The target was a rhodanese-like domain-containing protein from Lactobacillales.

Target sequence: MKDEKANKDMVLVSTRSKKEYMGNISGYNYIKNTGEVKGAVYGKISKTSGDVAYLTNDDKTMKNPAEELKYWKDHGITPDKEVVFYCGTGWRATAAFFLAKEEGYNNVKIYDGGWYDWDKSHQKDPEKYPVQKGTPGTSSYKVYAGNEASR

Starting minibinder sequence: MRSLEEILAIIRRAARRIRRIARRAVRDGDVSPESARRYAFRAEVIVIIRLASENPRFEPIVDFARRRFDRRPDRDPSEEDIEEFYRMLRRLRR

All structures described here were modelled, and all binding outcomes were predicted from them rather than measured.

## Position 53

The first mutant changed binder serine 53, which grazed target Lys60, to glutamine. Predicted binding was unchanged, so the starting design remained the baseline, the best design so far and the parent of the next mutant. Glutamine made equally marginal contact.

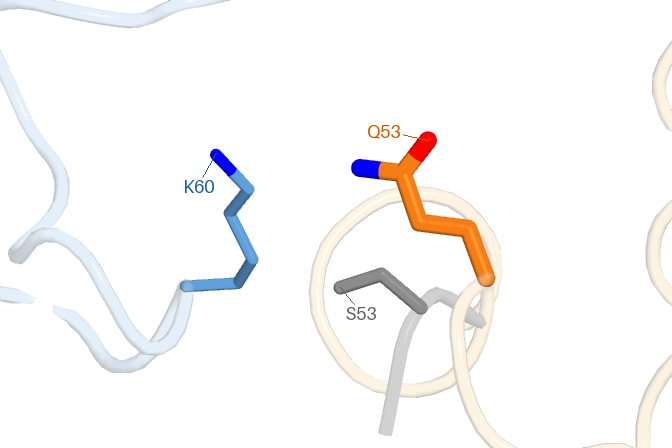
Serine 53 to glutamine near target Lys60, with the old side chain gray, the new one orange and the target blue. Dashes in these pictures mark polar contacts in a single prediction; the text goes by what most predictions agree on, which may be fewer bonds.

## Position 28

Binder aspartate 28, which rested against target Lys101 in a salt bridge, was changed to glutamate. The mutant ranked about the same and was set aside. Glutamate preserved the bridge, suggesting that either acid could reach the lysine.

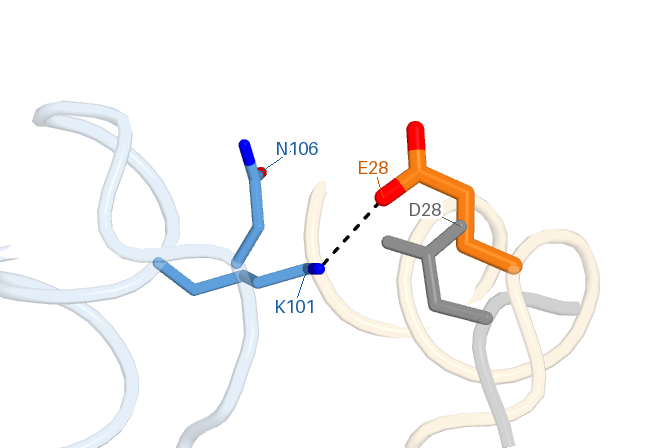
Aspartate 28 to glutamate, with target Lys101 and Asn106.

## Position 14

In the binder's first helix, alanine 14, which lacked a steady partner, was changed to asparagine. Predicted binding improved, and this mutant became the baseline. Asn14 lay against target Thr61 and Met62 and hydrogen-bonded to the backbone of Lys60 and Met62. The pose shifted, and binder Arg17 also bonded to the Met62 backbone. The amide probably anchored this target loop as a methyl group could not.

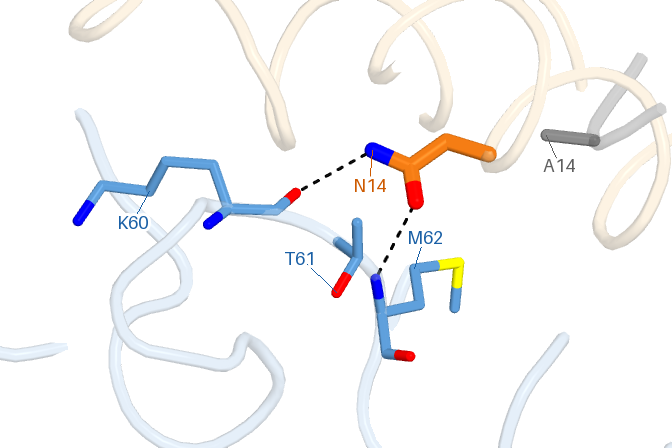
Alanine 14 to asparagine, with target Lys60, Thr61 and Met62.

## Positions 42 and 49

In the binder's second helix, arginine 42 was changed to proline and isoleucine 49 to valine. Arg42 had contacted target Trp91 and Thr94, hydrogen-bonded to the Gly90 backbone and paired with Asp112; Ile49 only brushed target Gly50. The mutant ranked far worse and was discarded. Pro42 retained only Trp91, and Val49 had no steady partner. Lost polar contacts and proline's tendency to disrupt helices were plausible causes, although neither change was tested alone.

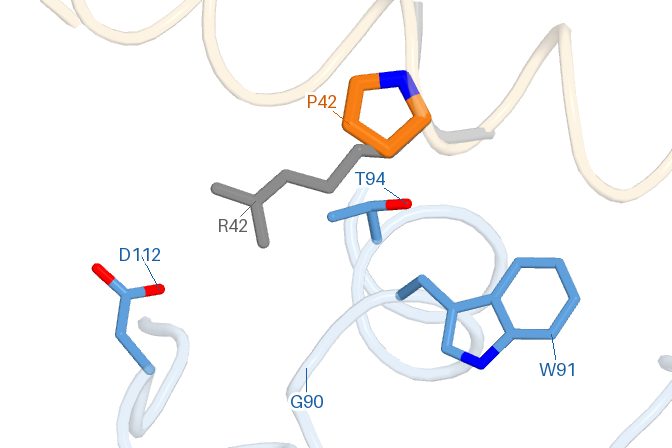
Arginine 42 to proline, with target Gly90, Trp91, Thr94 and Asp112.

## Positions 22 and 46

Binder alanine 22, facing target Phe98, was changed to leucine, and isoleucine 46, against target Gly50, Val52 and Arg92, to valine. The pair was computed to be strongly unfavorable and was dropped. No reliable arrangement of the complex emerged. Leucine may have crowded Phe98, but its effect could not be separated from that of valine.

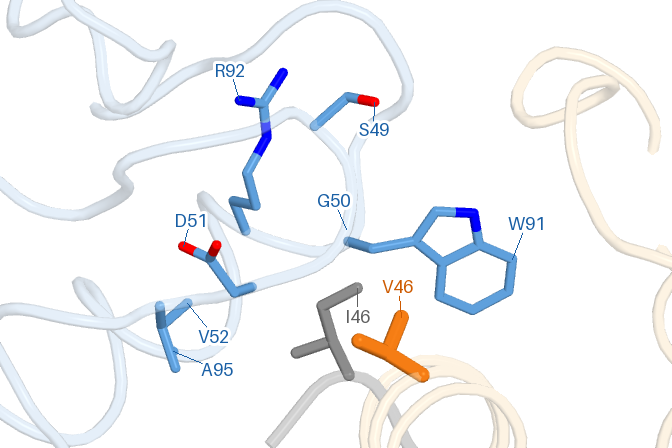
Isoleucine 46 to valine, with target residues including Gly50, Val52 and Arg92.

## Positions 21 and 69

Binder isoleucine 21 was changed to threonine and phenylalanine 69 to arginine. The former had touched target Phe98, Lys101 and Glu102, and the latter, in the third helix, target Trp91. Together the changes were expected to help, and both entered the baseline. Thr21 kept the same partners, while Arg69 retained Trp91 and added a hydrogen bond to the target's Ser49 backbone. That bond may have contributed, despite the nearby positive charge of target Arg92, but this mutant alone could not assign credit.

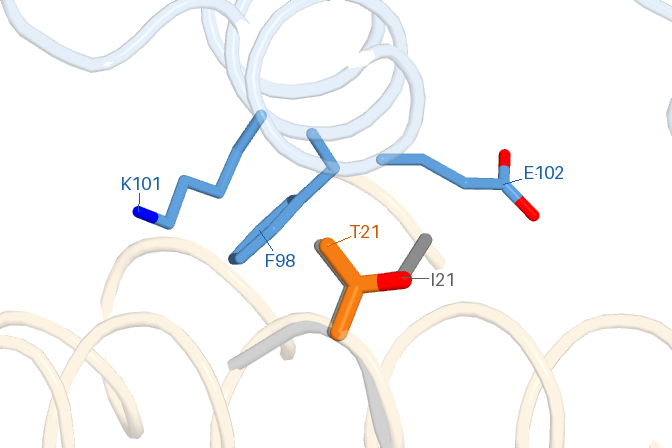
Isoleucine 21 to threonine, with target Phe98, Lys101 and Glu102.

## Positions 41 and 43

Binder phenylalanine 41, against target Trp91, was changed to isoleucine, and alanine 43, against target Thr94 and Phe98, to leucine. Predicted binding was reduced, and the baseline stood. Ile41 lost steady contact, while Leu43 touched target Ala95 and Phe98 but lacked alanine's backbone hydrogen bond to Thr94. Either the missing aromatic ring or the added bulk could have been responsible.

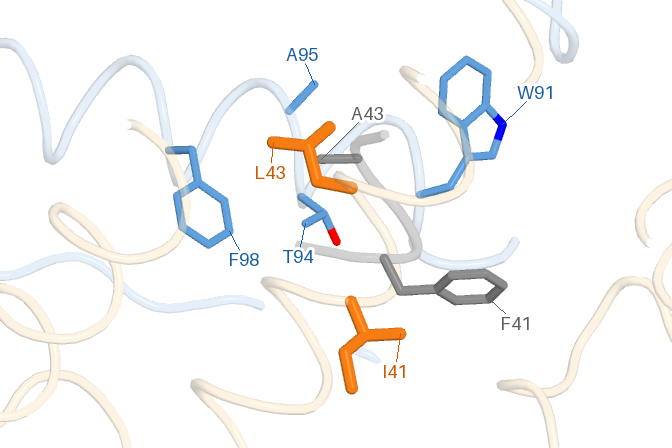
Alanine 43 to leucine and phenylalanine 41 to isoleucine, with target Trp91, Thr94, Ala95 and Phe98.

## Positions 18 and 46

Binder isoleucine 18, against target Met62 and Phe98, was changed to arginine, and isoleucine 46, against target Gly50, Val52 and Arg92, to aspartate. The pair was computed to be roughly neutral and was not retained. In a shifted pose, Arg18 kept Phe98 and Asp46 scarcely reached Val52. Gains elsewhere, including a salt bridge between binder Arg2 and target Asp59, may have offset the lost packing.

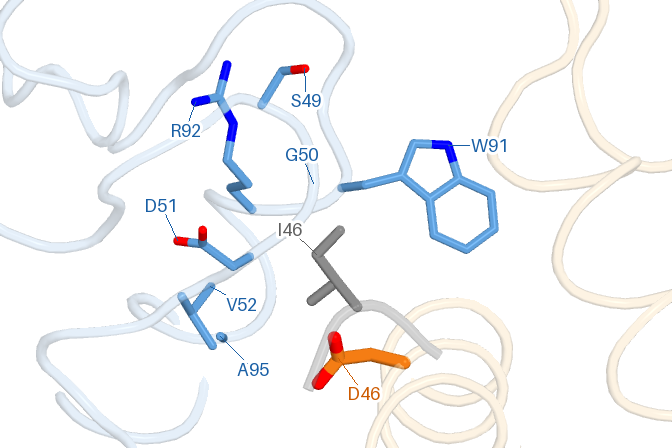
Isoleucine 46 to aspartate, with target residues including Gly50, Val52 and Arg92.

## Position 31

Valine 31, in a binder loop touching target Phe97, was changed to glutamine. This was expected neither to help nor to hurt, and valine stayed. Glutamine also rested on Phe97, suggesting that the contact tolerated a polar side chain.

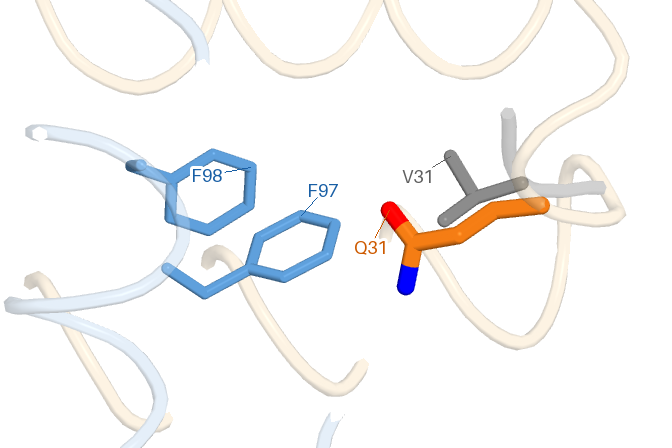
Valine 31 to glutamine, with target Phe97 and Phe98.

## Positions 2 and 51

Binder arginine 2 was changed to leucine and leucine 51 to alanine. Arg2 had touched target Asp59 and bonded to the Asp58 backbone, while Leu51 lay against target Lys60. The mutant ranked worse and was rejected. Leu2 merely grazed Lys60, which Ala51 still contacted, and binder Arg69 lost its bond to target Ser49. Removing a positive charge beside an acidic loop may have contributed, though the changes were not separated.

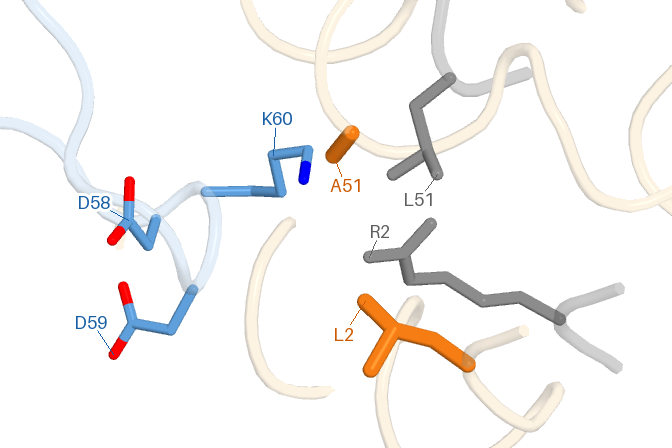
Leucine 51 to alanine and arginine 2 to leucine, with target Asp58, Asp59 and Lys60.

## Positions 46 and 51

Binder isoleucine 46, against target Gly50, Val52 and Arg92, was changed to alanine, and leucine 51, against target Lys60, to arginine. The combination was expected to hurt and was not kept. Arg51 added contacts with target Asp58 and Asp59, but Ala46 only skimmed its neighbors. Lost packing was a possible cause, although the earlier aspartate mutant had tolerated a similar loss.

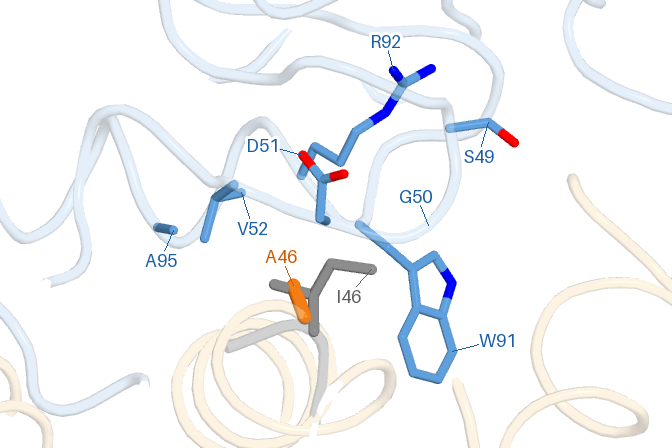
Isoleucine 46 to alanine, with target residues including Asp51, Val52, Trp91 and Arg92.

## Position 74

Aspartate 74, a binder loop residue without a steady partner, was changed to arginine. The change was computed to be favorable and joined the baseline. Arg74 hydrogen-bonded to the backbone of target Thr89, Asp112 and Gly113, lay against Tyr116 and formed a salt bridge with Asp117. Its length and positive charge probably suited an acidic patch that aspartate could not engage.

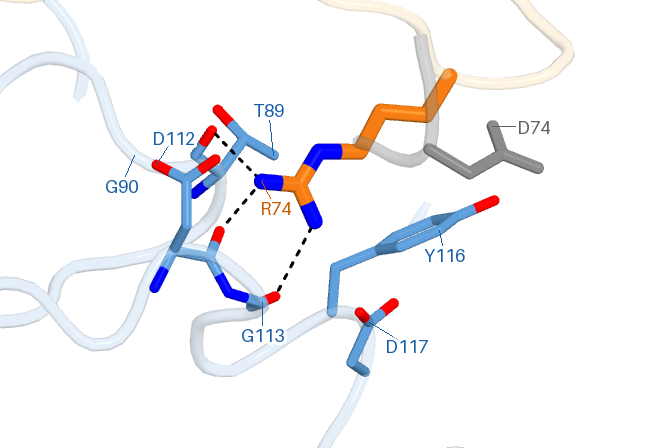
Aspartate 74 to arginine, with the old binder overlaid on the new pose, near target Thr89, Asp112, Gly113, Tyr116 and Asp117.

## Position 46

Binder isoleucine 46, still against target Gly50, Val52 and Arg92, was changed to leucine. Predicted binding was reduced, so isoleucine remained. Leu46 kept Arg92 but exchanged Gly50 and Val52 for target Trp91, and binder Val47 and Arg50 also lost contacts. Because the two side chains are isomers, shape probably mattered in this pose.

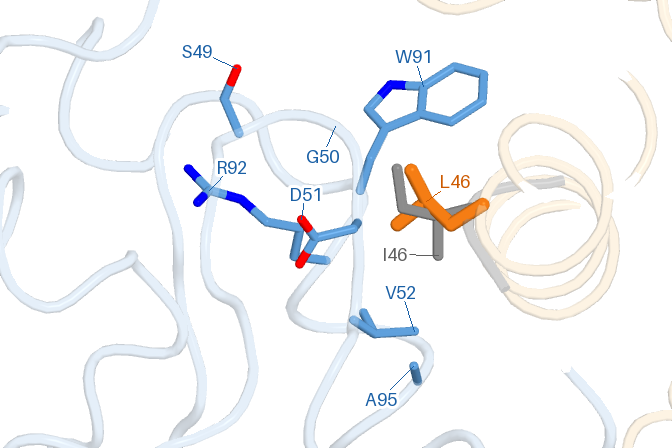
Isoleucine 46 to leucine, with target residues including Gly50, Val52, Trp91 and Arg92.

## Position 30

Aspartate 30, in a binder loop and salt-bridged to target Lys101, was changed to glycine. The mutant ranked level with the baseline and was not adopted. Both this bridge and that from binder Asp28 disappeared, suggesting that pairing with Lys101 added little.

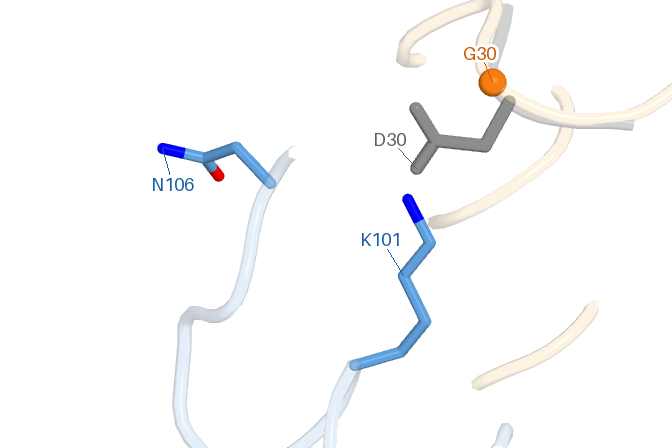
Aspartate 30 to glycine, with target Lys101 and Asn106.

## Position 21

Binder threonine 21, against target Phe98, Lys101 and Glu102, was changed back to isoleucine. Predicted binding was essentially unchanged, and threonine was kept. Isoleucine touched the same residues, and its neutrality pointed to Arg69 as the likely source of the earlier joint gain.

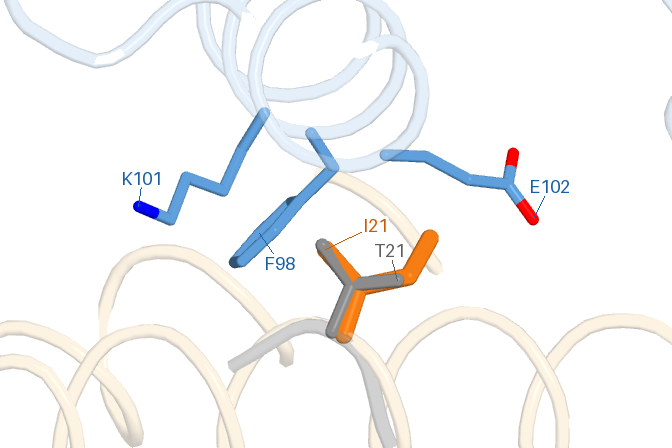
Threonine 21 to isoleucine, with target Phe98, Lys101 and Glu102.

## Position 39

Binder tyrosine 39, covering target Thr94, Phe97, Phe98 and Ile110, was changed to leucine. The computed effect was negligible, leaving the baseline in place. Leucine lost Thr94 but kept the nonpolar partners, so an aromatic ring appeared dispensable.

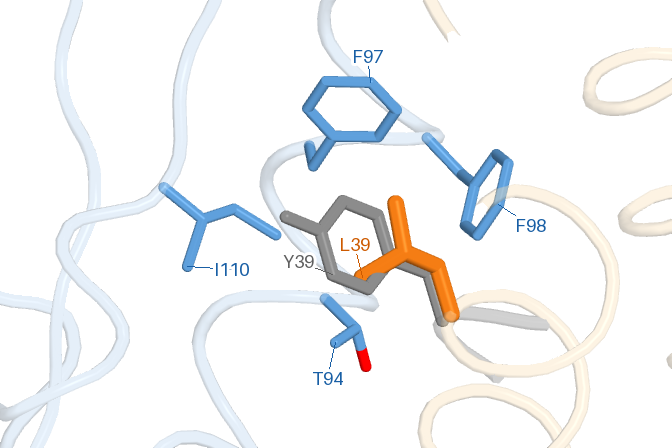
Tyrosine 39 to leucine, with target Thr94, Phe97, Phe98 and Ile110.

## Preferences of the target

The best design carried alanine 14 to asparagine, isoleucine 21 to threonine, phenylalanine 69 to arginine and aspartate 74 to arginine. It ranked far better than the starting design, and its interface was predicted with confidence.

Final sequence: MRSLEEILAIIRRNARRIRRTARRAVRDGDVSPESARRYAFRAEVIVIIRLASENPRFEPIVDFARRRRDRRPRRDPSEEDIEEFYRMLRRLRR

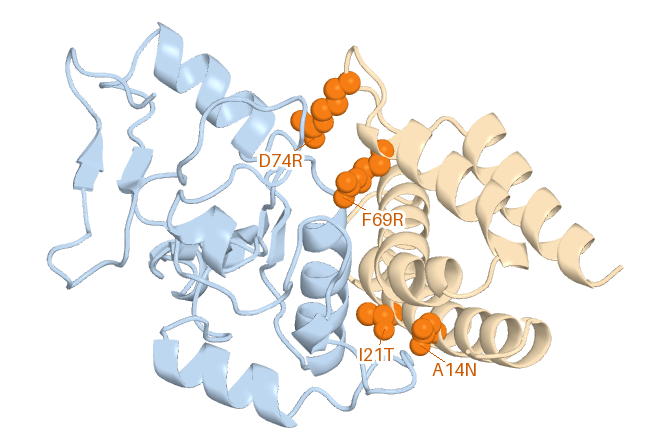
The final complex, with the target pale blue, the binder pale orange and side chains differing from the start as orange spheres.

The predictions favored polar side chains that reached the backbone of target loops: asparagine at binder position 14, arginine at 74 and probably arginine at 69. These complemented packing around target Trp91 and Phe98, and isoleucine at binder position 46, which no replacement bettered. Binder positions 21, 28, 30, 31, 39 and 53 tolerated the alternatives tried.

The predictions argued against leucine at binder position 46. Less certainly, since the evidence came from paired changes, they favored keeping alanine at 22 and 43, phenylalanine at 41 and arginine at 2 and 42, and avoiding proline within the second helix or bulky replacements for the alanines facing target Phe98.